# Editing an antibody Fv against an Lcl C-terminal domain

The target, an Lcl C-terminal domain-containing protein from Vitreoscilla filiformis: MLLGGGAVQAQAPEQSEASRFVYSASGDAVTDTKTGRTWRRCSAGQTWNGNSCIGSMALFTHDQAIAYAQTQAGWRLPTARELGSLVDRTRSKPAINVTAFPNTSSTGYWTSSTLVGYPDYAWSVYFFVGYVNASARSTNRLHVRLVR

The starting antibody Fv: VH: QVQLQQSDAELVKPGASVKISCKASGYLLNDLFMHWVKQKPEQGLEWIGYINLSDGKTKYNEKFKGKATLTADKSSSTAYMQLNSLTSEDSAVYFCKMHPDDYWGQGTTLTVSS VL: DIVMTQSQKFMSTSLGNRVSVTCKASQNIEDMLAWFQQKPGQSPKTLIYSFGLRYSGVPDRFTGSGSGTDFTLTINNVQSEDLAEYFCQQDYIFSLTFGGGTKLEIK

Here is the predicted structure of the unmutated complex.
Amino acid sequence: MLLGGGAVQAQAPEQSEASRFVYSASGDAVTDTKTGRTWRRCSAGQTWNGNSCIGSMALFTHDQAIAYAQTQAGWRLPTARELGSLVDRTRSKPAINVTAFPNTSSTGYWTSSTLVGYPDYAWSVYFFVGYVNASARSTNRLHVRLVR
Amino acid sequence: QVQLQQSDAELVKPGASVKISCKASGYLLNDLFMHWVKQKPEQGLEWIGYINLSDGKTKYNEKFKGKATLTADKSSSTAYMQLNSLTSEDSAVYFCKMHPDDYWGQGTTLTVSS
Amino acid sequence: DIVMTQSQKFMSTSLGNRVSVTCKASQNIEDMLAWFQQKPGQSPKTLIYSFGLRYSGVPDRFTGSGSGTDFTLTINNVQSEDLAEYFCQQDYIFSLTFGGGTKLEIK
């Protein structure tokens, strides 16, 4: 068997993953250096207490999620691509960095991405094992994580 | 663990009908789009249609309208595909798959032979 | 219908090499594309699903890239078990369409 050069370092270690997320001065937002996007660390309905996200996560229909995001100046509902970029398949229940995003639900989170030809559906990300799903906009109530 | 278990292989005569099942387990309940895909030997994958197990709504590839009928039993999380008026062109492996979750069943081989 | 084209039907490579399998969509599908591996006599296995996300248990040497209409599955450090056919699928609409497949042979 032919092996390339000398010893090859594995992909960036966990330390590199930890440096991926840079917290705001207040600690309630985080910038993902991999994508350049800034996220609220807490799910909608929770409150940043200086150390973690506390309180109940709010549930929304898709229209309610859109309306909620519009009340949050400078923030918006992420696209499916953006929210999916937070999925960490090395974890489960939830499949996300829970240090950066404390108390994230293992269930579905809305995106702004809708299905072409299926106006009653929008894309969602389920953090159980980290998958994208098509969710009925009026009958499902899902969580929200805002981005800018 | 999400699992999609399909019914056993079928050997049938031309003109017959067959009903293939796909039972889903190990997933979080939500809208569940079960798709059916045909693969003939040495050929690519061909989409047949889907059924949403939550509400029974279907959509078919025009090529398979009249050939395939998709049904479901929500209480058992099982999808069914009936293929009618079978010919040798229907001999293939048929897969169920979830989408967008992209889990695949093990496949059901259908052989239509005289 | 959204036509998915894999222009290379057959590719041959050696152990340890890097290989790139390409897939082109007939219209912009954003990042809504999946890659599957299928070995003879087996069902397809998901490698990369939408947005370049690697499926659970898939080695790091498999990566998906591209957006819009042009997509690439890259296999680094090709191993003997990578002998398979590789298919792309668009996830943009639920009338699913698949690429014709690319068979990878390892010398």
């Amino acid at each position: 068997m032919l092996l390339g050069g000398g010893a090859v370092q594995a992909q960036a270690p966990e330390q590199s993953e930890a440096s991926r997320f840079v917290y705001s001065a207040s600690g309630d937002a985080v910038t993902d250096t991999k994508t350049g996007r800034t996220w609220r660390r807490c799910s909608a309905g929770q409150t940043w207490n200086g150390n973690s996200c506390i309180g109940s996560m709010a549930l929304f229909t898709h229209d309610q999620a859109i309306a909620y995001a519009q009340t949050q100046a400078g923030w918006r509902l992420p696209t499916a691509r953006e929210l999916g970029s937070l999925v960490d398949r090395t974890r489960s229940k939830p499949a996300i960095n829970v240090t950066a995003f404390p108390n994230t639900s293992s269930t579905g989170y809305w995106t702004s991405s809708t299905l072409v030809g299926y106006p009653d559906y929008a894309w969602s990300v389920y953090f159980f094992v980290g998958y994208v799903n098509a969710s009925a906009r009026s009958t499902n109530r899902l969580h929200v994580r805002l981005v800018r | 663990q999400v699992q999609l278990q399909q019914s056993d292989a079928e050997l049938v005569k031309p003109g017959a009908s067959v009903k293939i099942s796909c039972k889903a387990s190990g997933y979080l309940l939500n809208d569940l789009f079960m798709h059916w895909v045909k693969q003939k030997p040495e050929q690519g994958l061909e989409w047949i249609g889907y059924i949403n197990l939550s509400d029974g709504k279907t959509k078919y590839n025009e090529k398979f309208k009249g050939k395939a009928t998709l049904t479901a039993d929500k209480s058992s999380s099982t999808a069914y595909m009936q293929l009618n008026s079978l010919t040798s062109e229907d001999s293939a492996v048929y897969f169920c798959k979830m989408h967008p979750d992209d889990y695949w069943g093990q496949g059901t081989t259908l052989t239509v032979s005289s | 219908d959204i036509v998915m084209t894999q222009s290379q039907k057959f590719m041959s490579t050696s152990l340890g090499n890097r290989v790139s399998v390409t897939c082109k969509a007939s219209q912009n599908i954003e990042d809504m594309l999946a890659w599957f591996q299928q070995k003879p006599g087996q069902s397809p296995k998901t490698l990369i699903y939408s947005f370049g996300l690697r499926y659970s248990g898939v080695p790091d040497r498999f990566t998906g890239s591209g957006s819009g209409t042009d997509f690439t599955l890259t296999i680094n450090n090709v191993q003997s078990e990578d002998l398979a056919e590789y298919f792309c699928q668009q996830d943009y609409i639920f009338s699913l369409t698949f690429g014709g497949g690319t068979k990878l042979e390892i010398k």

The site centres on target strands that expose the aromatic side chains of Y121, W123, Y126 and Y131. The heavy chain covers much of this face, while the light chain reaches the helix bearing A80 and R81 and the loop bearing L115, V116 and Y118.

Binder residues carry H: or L: for the heavy or light chain, and target residues have no prefix. Numbering is sequential along each chain and follows no antibody scheme. Each variant is made from the template, the best design so far, and compared with it. All structures and changes in binding are computed, and none has been confirmed by measurement.

## 1. H:L29->I

The edit H:L29->I, in CDR-H1, leaves predicted binding about the same. The leucine has no persistent contact with the target, whereas isoleucine lies against Y126 and Y131, and L:F51 picks up W123. A branched hydrocarbon suits those rings, but the added contacts bring no clear benefit here, and the template stays.

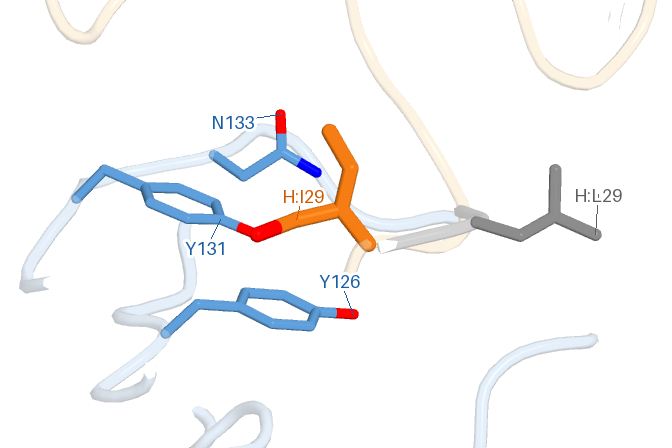
H:L29->I near Y126, Y131 and N133, with the old side chain in gray, the new one in orange and target residues in blue. In every panel, a dashed line is a polar contact in that particular model; a bond that most other predictions lack is treated as absent in the text.

## 2. L:Y92->R

In CDR-L3, L:Y92->R is predicted to be harmless, though no help. Both side chains rest on V116. Arginine's aliphatic stem can probably stand in for the ring against a small hydrophobic partner. The template keeps its tyrosine.

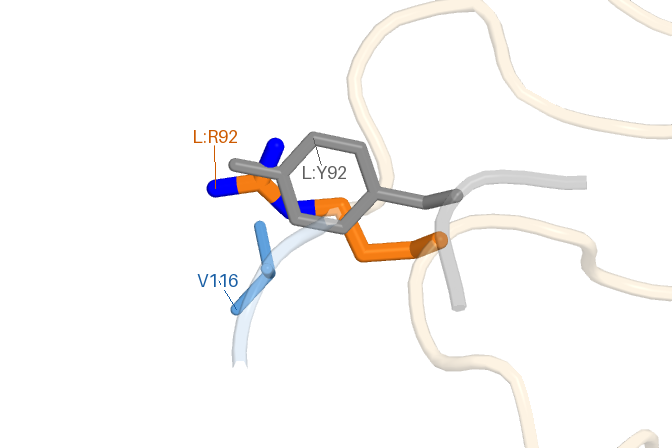
L:Y92->R beside V116.

## 3. H:D55->S and L:F94->Y

With H:D55->S and L:F94->Y together, the Fv is predicted to bind worse. In the template, H:D55 of CDR-H2 grazes Y121, and L:F94 of CDR-L3 sits among L115, Y118, W123 and A134. The variant cannot be placed on the target with confidence, so there are no new contacts to read. Either the lost carboxylate or a hydroxyl in that hydrophobic cluster could be responsible, and neither edit is kept.

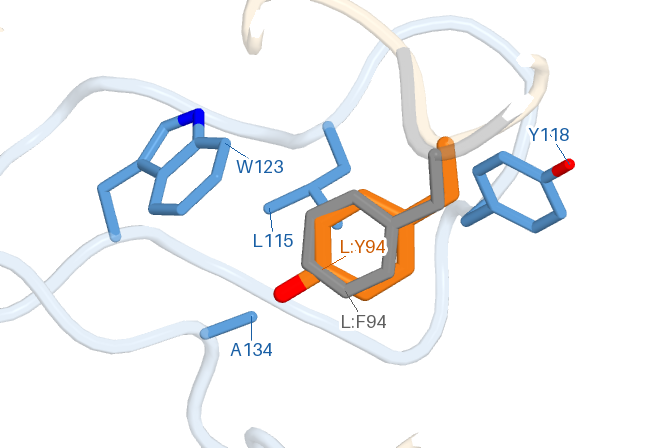
L:F94->Y among L115, Y118, W123 and A134.

## 4. H:D101->L

Making H:D101->L in CDR-H3 hardly changes the model's assessment. Leucine leans on Y131 just as aspartate does. H:H99 gains a hydrogen bond to the A134 backbone, but H:P100 leaves W123 and V132, and H:L28 leaves F128. The gains and losses may cancel, and the edit is set aside.

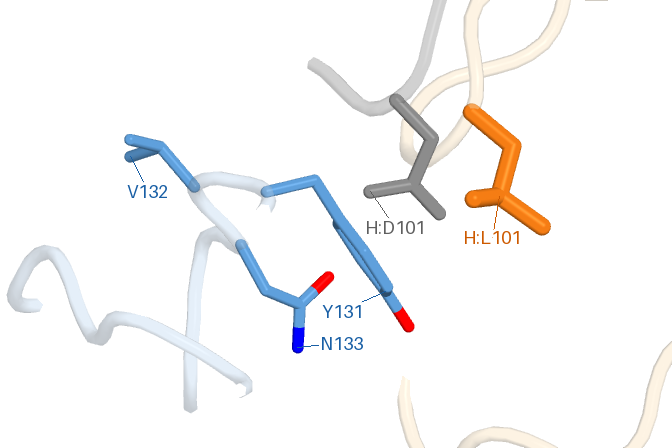
H:D101->L with Y131, V132 and N133.

## 5. H:Y50->L and L:F94->Y

The pair H:Y50->L and L:F94->Y is predicted to bind about as well as the template. Position H:50, in CDR-H2, only brushes Y118 with either side chain, and the new L:Y94 keeps the phenylalanine's partners. The pose shifts, bringing H:L29 onto Y131 and H:F33 onto A134, while H:K59 loses its hydrogen bond to Y118.

Tyrosine can therefore fit at L:94 in this setting. That casts suspicion on H:D55->S in variant 3, although neither variant isolates an edit. The template is unchanged.

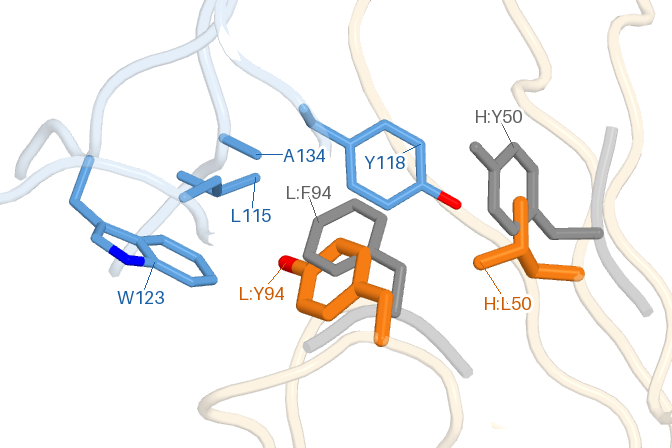
L:F94->Y and H:Y50->L around L115, Y118, W123 and A134.

## 6. H:D31->Y and L:L53->I

Combining H:D31->Y with L:L53->I gives a poorer predicted binder. In the template, H:D31 of CDR-H1 hydrogen-bonds to N140 and the A136 backbone, while L:L53 of CDR-L2 lightly touches G84 and V87. No reliable pose emerges for the variant. A bulky ring would struggle to reproduce the aspartate's short-range bonds, but the altered branching at L:53 may also matter. Both edits are dropped.

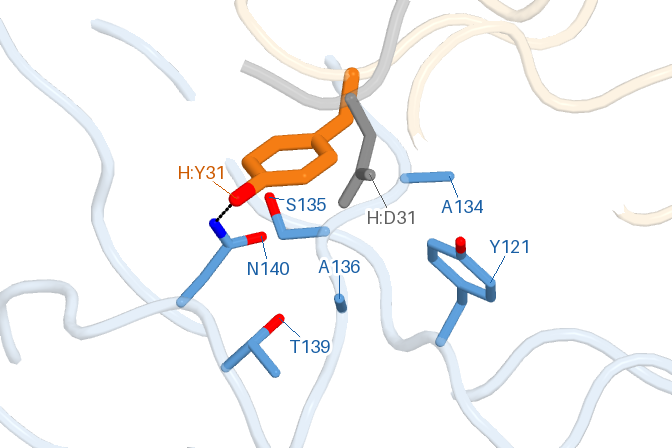
H:D31->Y near S135, A136 and N140.

## 7. L:L53->H

On its own, L:L53->H makes the Fv less likely to bind, by the model. Leucine's contact with G84 and V87 is slight, yet with histidine the placement of the complex becomes uncertain. A polar ring may be ill suited to this small nonpolar patch, though there is no dependable structure to show it. Leucine stays.

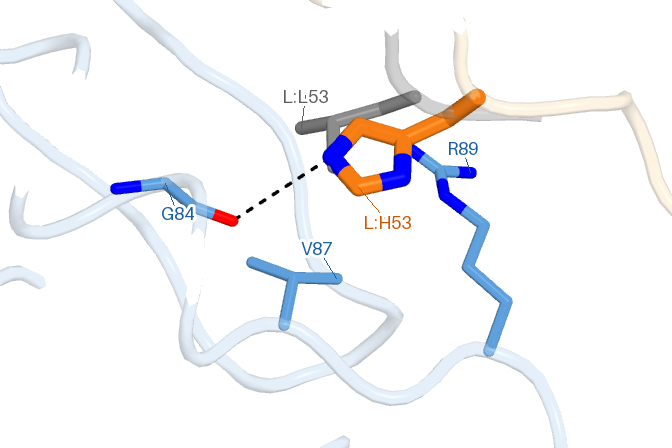
L:L53->H facing G84, V87 and R89.

## 8. H:F33->Q

The CDR-H1 edit H:F33->Q is predicted to be harmful. Phenylalanine packs against Y121, and with glutamine the model finds no convincing arrangement. A flexible amide is presumably a poor substitute for a flat hydrophobic face against that tyrosine. The edit is not carried forward.

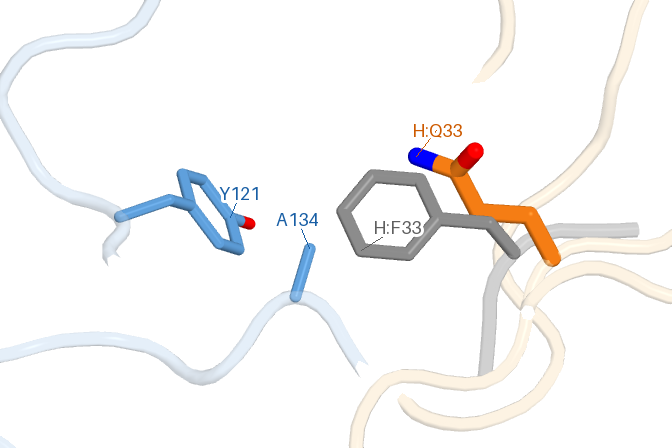
H:F33->Q next to Y121 and A134.

## 9. H:F33->W and H:D102->E

With H:F33->W and H:D102->E, the modelled interface improves. Tryptophan keeps the packing on Y121, extends it to A134 and hydrogen-bonds to the A134 backbone, something the indole NH allows and phenylalanine cannot do. Nearby, H:Y50 gains a hydrogen bond to Y118, H:H99 meets W123, and H:P100 trades W123 for Y131.

Neither acid at H:102, in CDR-H3, holds a lasting target contact. Tryptophan offers the more visible explanation, but the edits arrive together and the credit cannot be divided. Both enter the template.

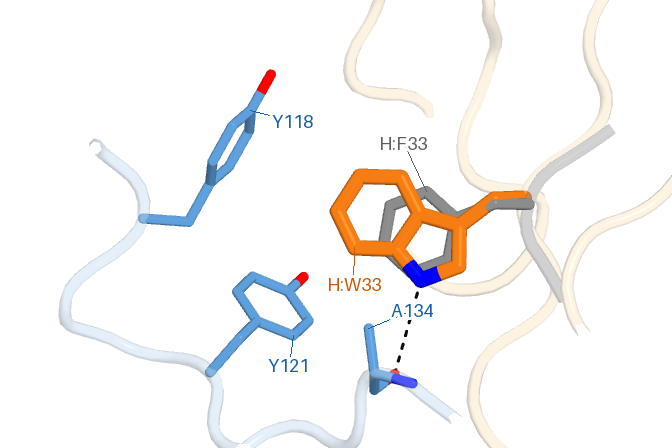
H:F33->W with Y118, Y121 and A134.

## 10. H:N52->D

After H:N52->D in CDR-H2, the Fv is predicted to bind far worse. In the current template the asparagine only skims Y121. Aspartate makes a hydrogen bond to it, and L:I93 settles against V116, but H:W33 loses its bond to the A134 backbone.

That loss may be the cost, perhaps along with placing another negative charge near H:D55. A new hydrogen bond is evidently no guarantee of a better prediction, and asparagine is retained.

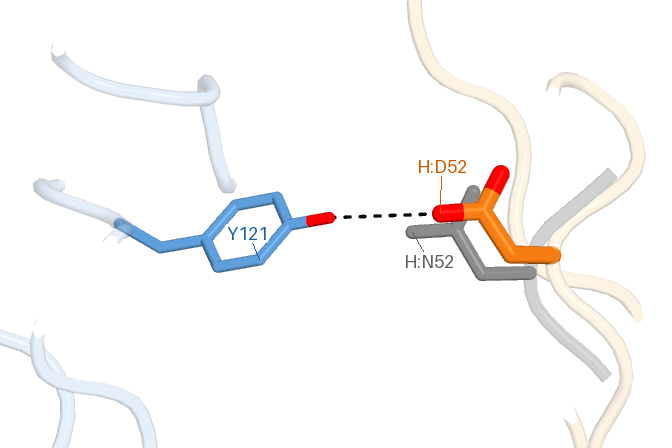
H:N52->D beside Y121.

## 11. H:H99->F

Predicted binding is essentially unchanged by H:H99->F in CDR-H3. Histidine packs against W123 and hydrogen-bonds to the A134 backbone. Phenylalanine gives up the bond, keeps W123 and adds N133.

In the light chain, L:L53 reaches V87 and L:S56 bonds to R89, while L:F94 slips off L115 and Y118. Either ring seems adequate against W123, and histidine remains in the template.

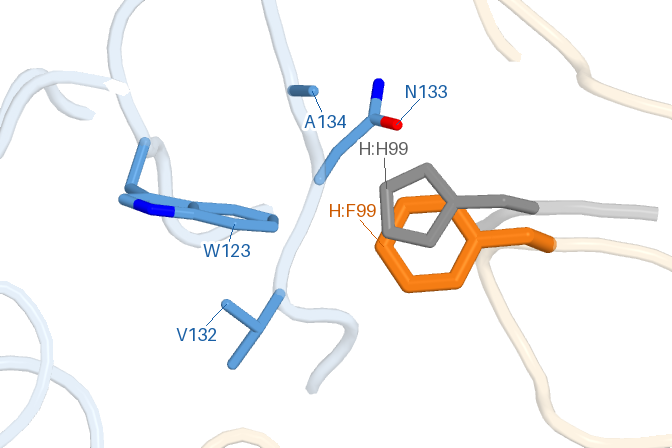
H:H99->F among W123, V132, N133 and A134.

## 12. L:Y55->A

Trimming CDR-L2 with L:Y55->A yields a better predicted binder. Tyrosine and alanine both make only glancing contact with R89, so the gains lie elsewhere. H:H99 hydrogen-bonds to the V132 backbone, L:Y49 packs against G130, and L:L53 against V87.

Removing a bulky ring that contributes little directly may let the neighbouring loops settle closer to the target. This variant becomes the template.

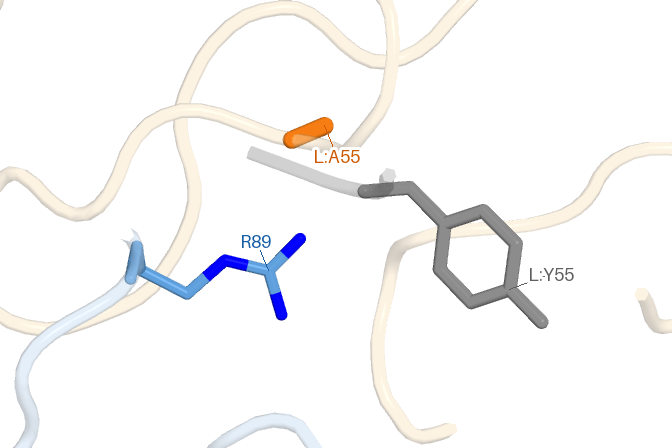
L:Y55->A near R89.

## 13. H:E102->D

Restoring the original residue with H:E102->D is predicted to be harmful. Both acids are at the very edge of contact with Y131. With the shorter one, however, H:H99 loses its bond to the V132 backbone, L:Y49 its packing on G130, and L:L53 a contact with R89.

The charge is the same, so glutamate's extra reach seems to matter, possibly in supporting CDR-H3 next to the light chain. This isolates a benefit of glutamate in the present template, and it stays.

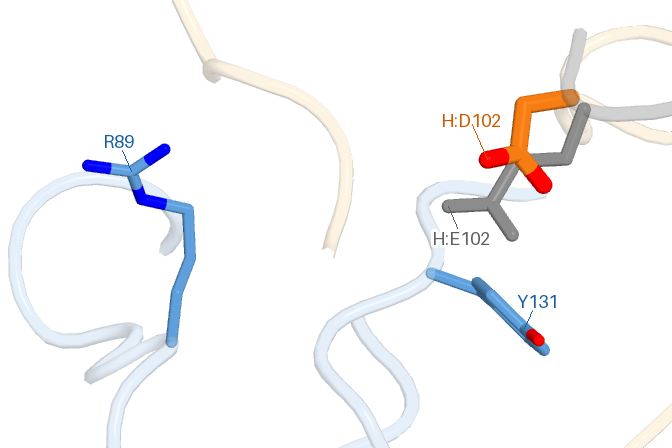
H:E102->D with R89 and Y131.

## 14. H:L29->I

Made on the current template, H:L29->I is predicted to be helpful. Leucine by now lies against Y126, Y131 and N133, and isoleucine keeps the same partners. What is new is a hydrogen bond from the backbone of H:N30 to N133.

Isoleucine branches closer to the main chain and may hold CDR-H1 in a shape that favors this bond. The same edit is neutral in variant 1, so its value appears to depend on how the loop is already seated. It joins the template.

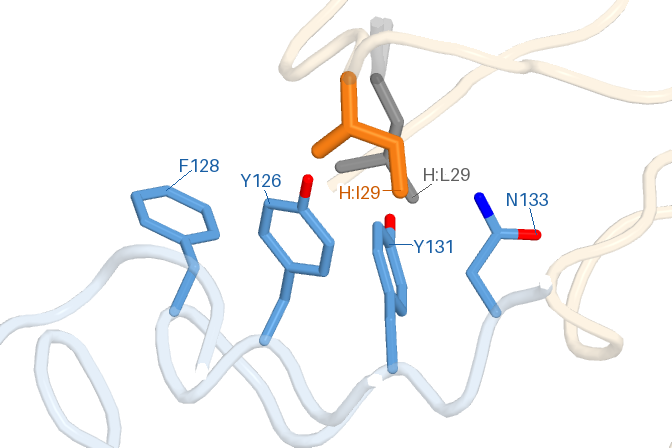
H:L29->I against Y126, F128, Y131 and N133.

## 15. H:E102->R

The modelled interface deteriorates sharply with the charge reversal H:E102->R. Glutamate's marginal contact with Y131 disappears, and CDR-H1 changes too. H:Y27 leaves F128 and Y131, and the H:N30 backbone loses N133, with only a contact between H:L28 and F128 in return.

Together with the aspartate result, this suggests that both length and charge count at H:102, probably through loop organization rather than direct contact. Glutamate is kept.

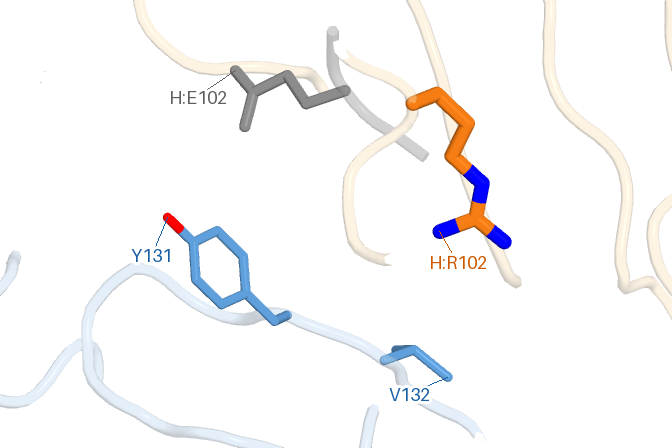
H:E102->R near Y131 and V132.

## 16. L:F51->L

In CDR-L2, L:F51->L makes a much poorer predicted binder. Leucine still touches A80, R81 and V132, as phenylalanine does, but L:S50 loses V132 and H:I29 loses Y131.

These changes alone hardly account for so large a drop. The broad ring may fill the space between helix and strand better, and offer a flat face to R81. The template keeps phenylalanine.

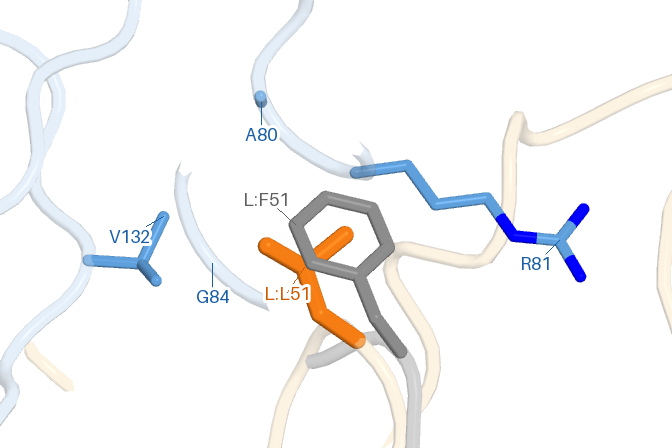
L:F51->L among A80, R81, G84 and V132.

## 17. H:I29->V

With H:I29->V, the Fv is predicted to bind worse. Valine holds Y126 and Y131 but no longer reaches N133. The H:N30 backbone bond to N133 goes, as does the packing of H:Y27 on F128 and Y131, while H:L28 moves onto F128.

Valine shares isoleucine's branching and leucine its size, so the position seems to need both in this template. The edit is not kept.

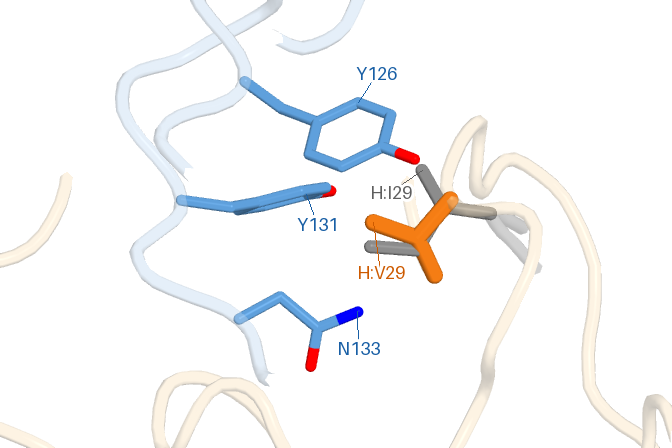
H:I29->V with Y126, Y131 and N133.

## What this target wants from a binder

The best design is variant 14: VH: QVQLQQSDAELVKPGASVKISCKASGYLINDLWMHWVKQKPEQGLEWIGYINLSDGKTKYNEKFKGKATLTADKSSSTAYMQLNSLTSEDSAVYFCKMHPDEYWGQGTTLTVSS VL: DIVMTQSQKFMSTSLGNRVSVTCKASQNIEDMLAWFQQKPGQSPKTLIYSFGLRASGVPDRFTGSGSGTDFTLTINNVQSEDLAEYFCQQDYIFSLTFGGGTKLEIK

It carries H:L29->I, H:F33->W, H:D102->E and L:Y55->A. It is predicted to bind far better than the starting Fv, and its interface is modelled with confidence.

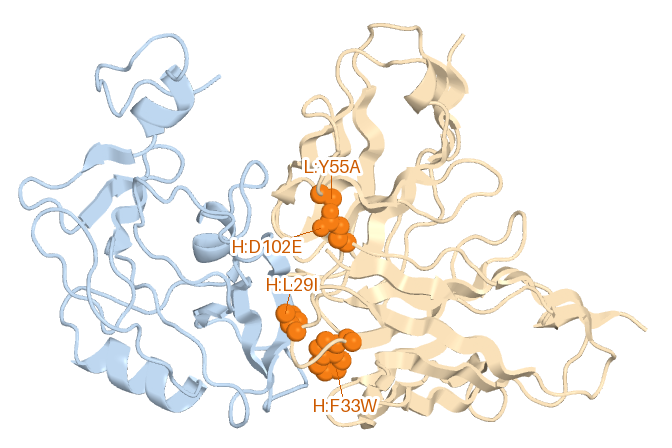
The whole final complex, with the target in pale blue, the binder in pale orange and the side chains that differ from the start as orange spheres.

The predictions favor a binder that covers the exposed aromatic residues while hydrogen-bonding to the target backbone from G130 to A136. CDR-H1 carries much of this. H:Y27 lies on F128 and Y131, isoleucine at H:29 fits against Y126, Y131 and N133, and H:N30 and H:D31 bond to N133 and N140. A large aromatic suits H:33, where tryptophan joins packing on Y121 to a backbone bond at A134.

Around that core, H:D55 and H:K59 bond to Y121 and Y118, and a ring at H:99 meets W123. The light chain supplies an aromatic at L:94 against L115, W123 and A134, and a salt bridge from L:D31 to R81. The model prefers phenylalanine at L:51 and leucine at L:53. At the margins it favors a small residue at L:55, glutamate at H:102 and neutral asparagine at H:52, although these make little direct contact. L:92 and H:101 tolerate the quite different side chains tried there.

The predictions argue most strongly against aspartate at H:52, arginine at H:102 and leucine at L:51. They also disfavor glutamine at H:33, histidine at L:53, and shortening H:I29 or H:E102.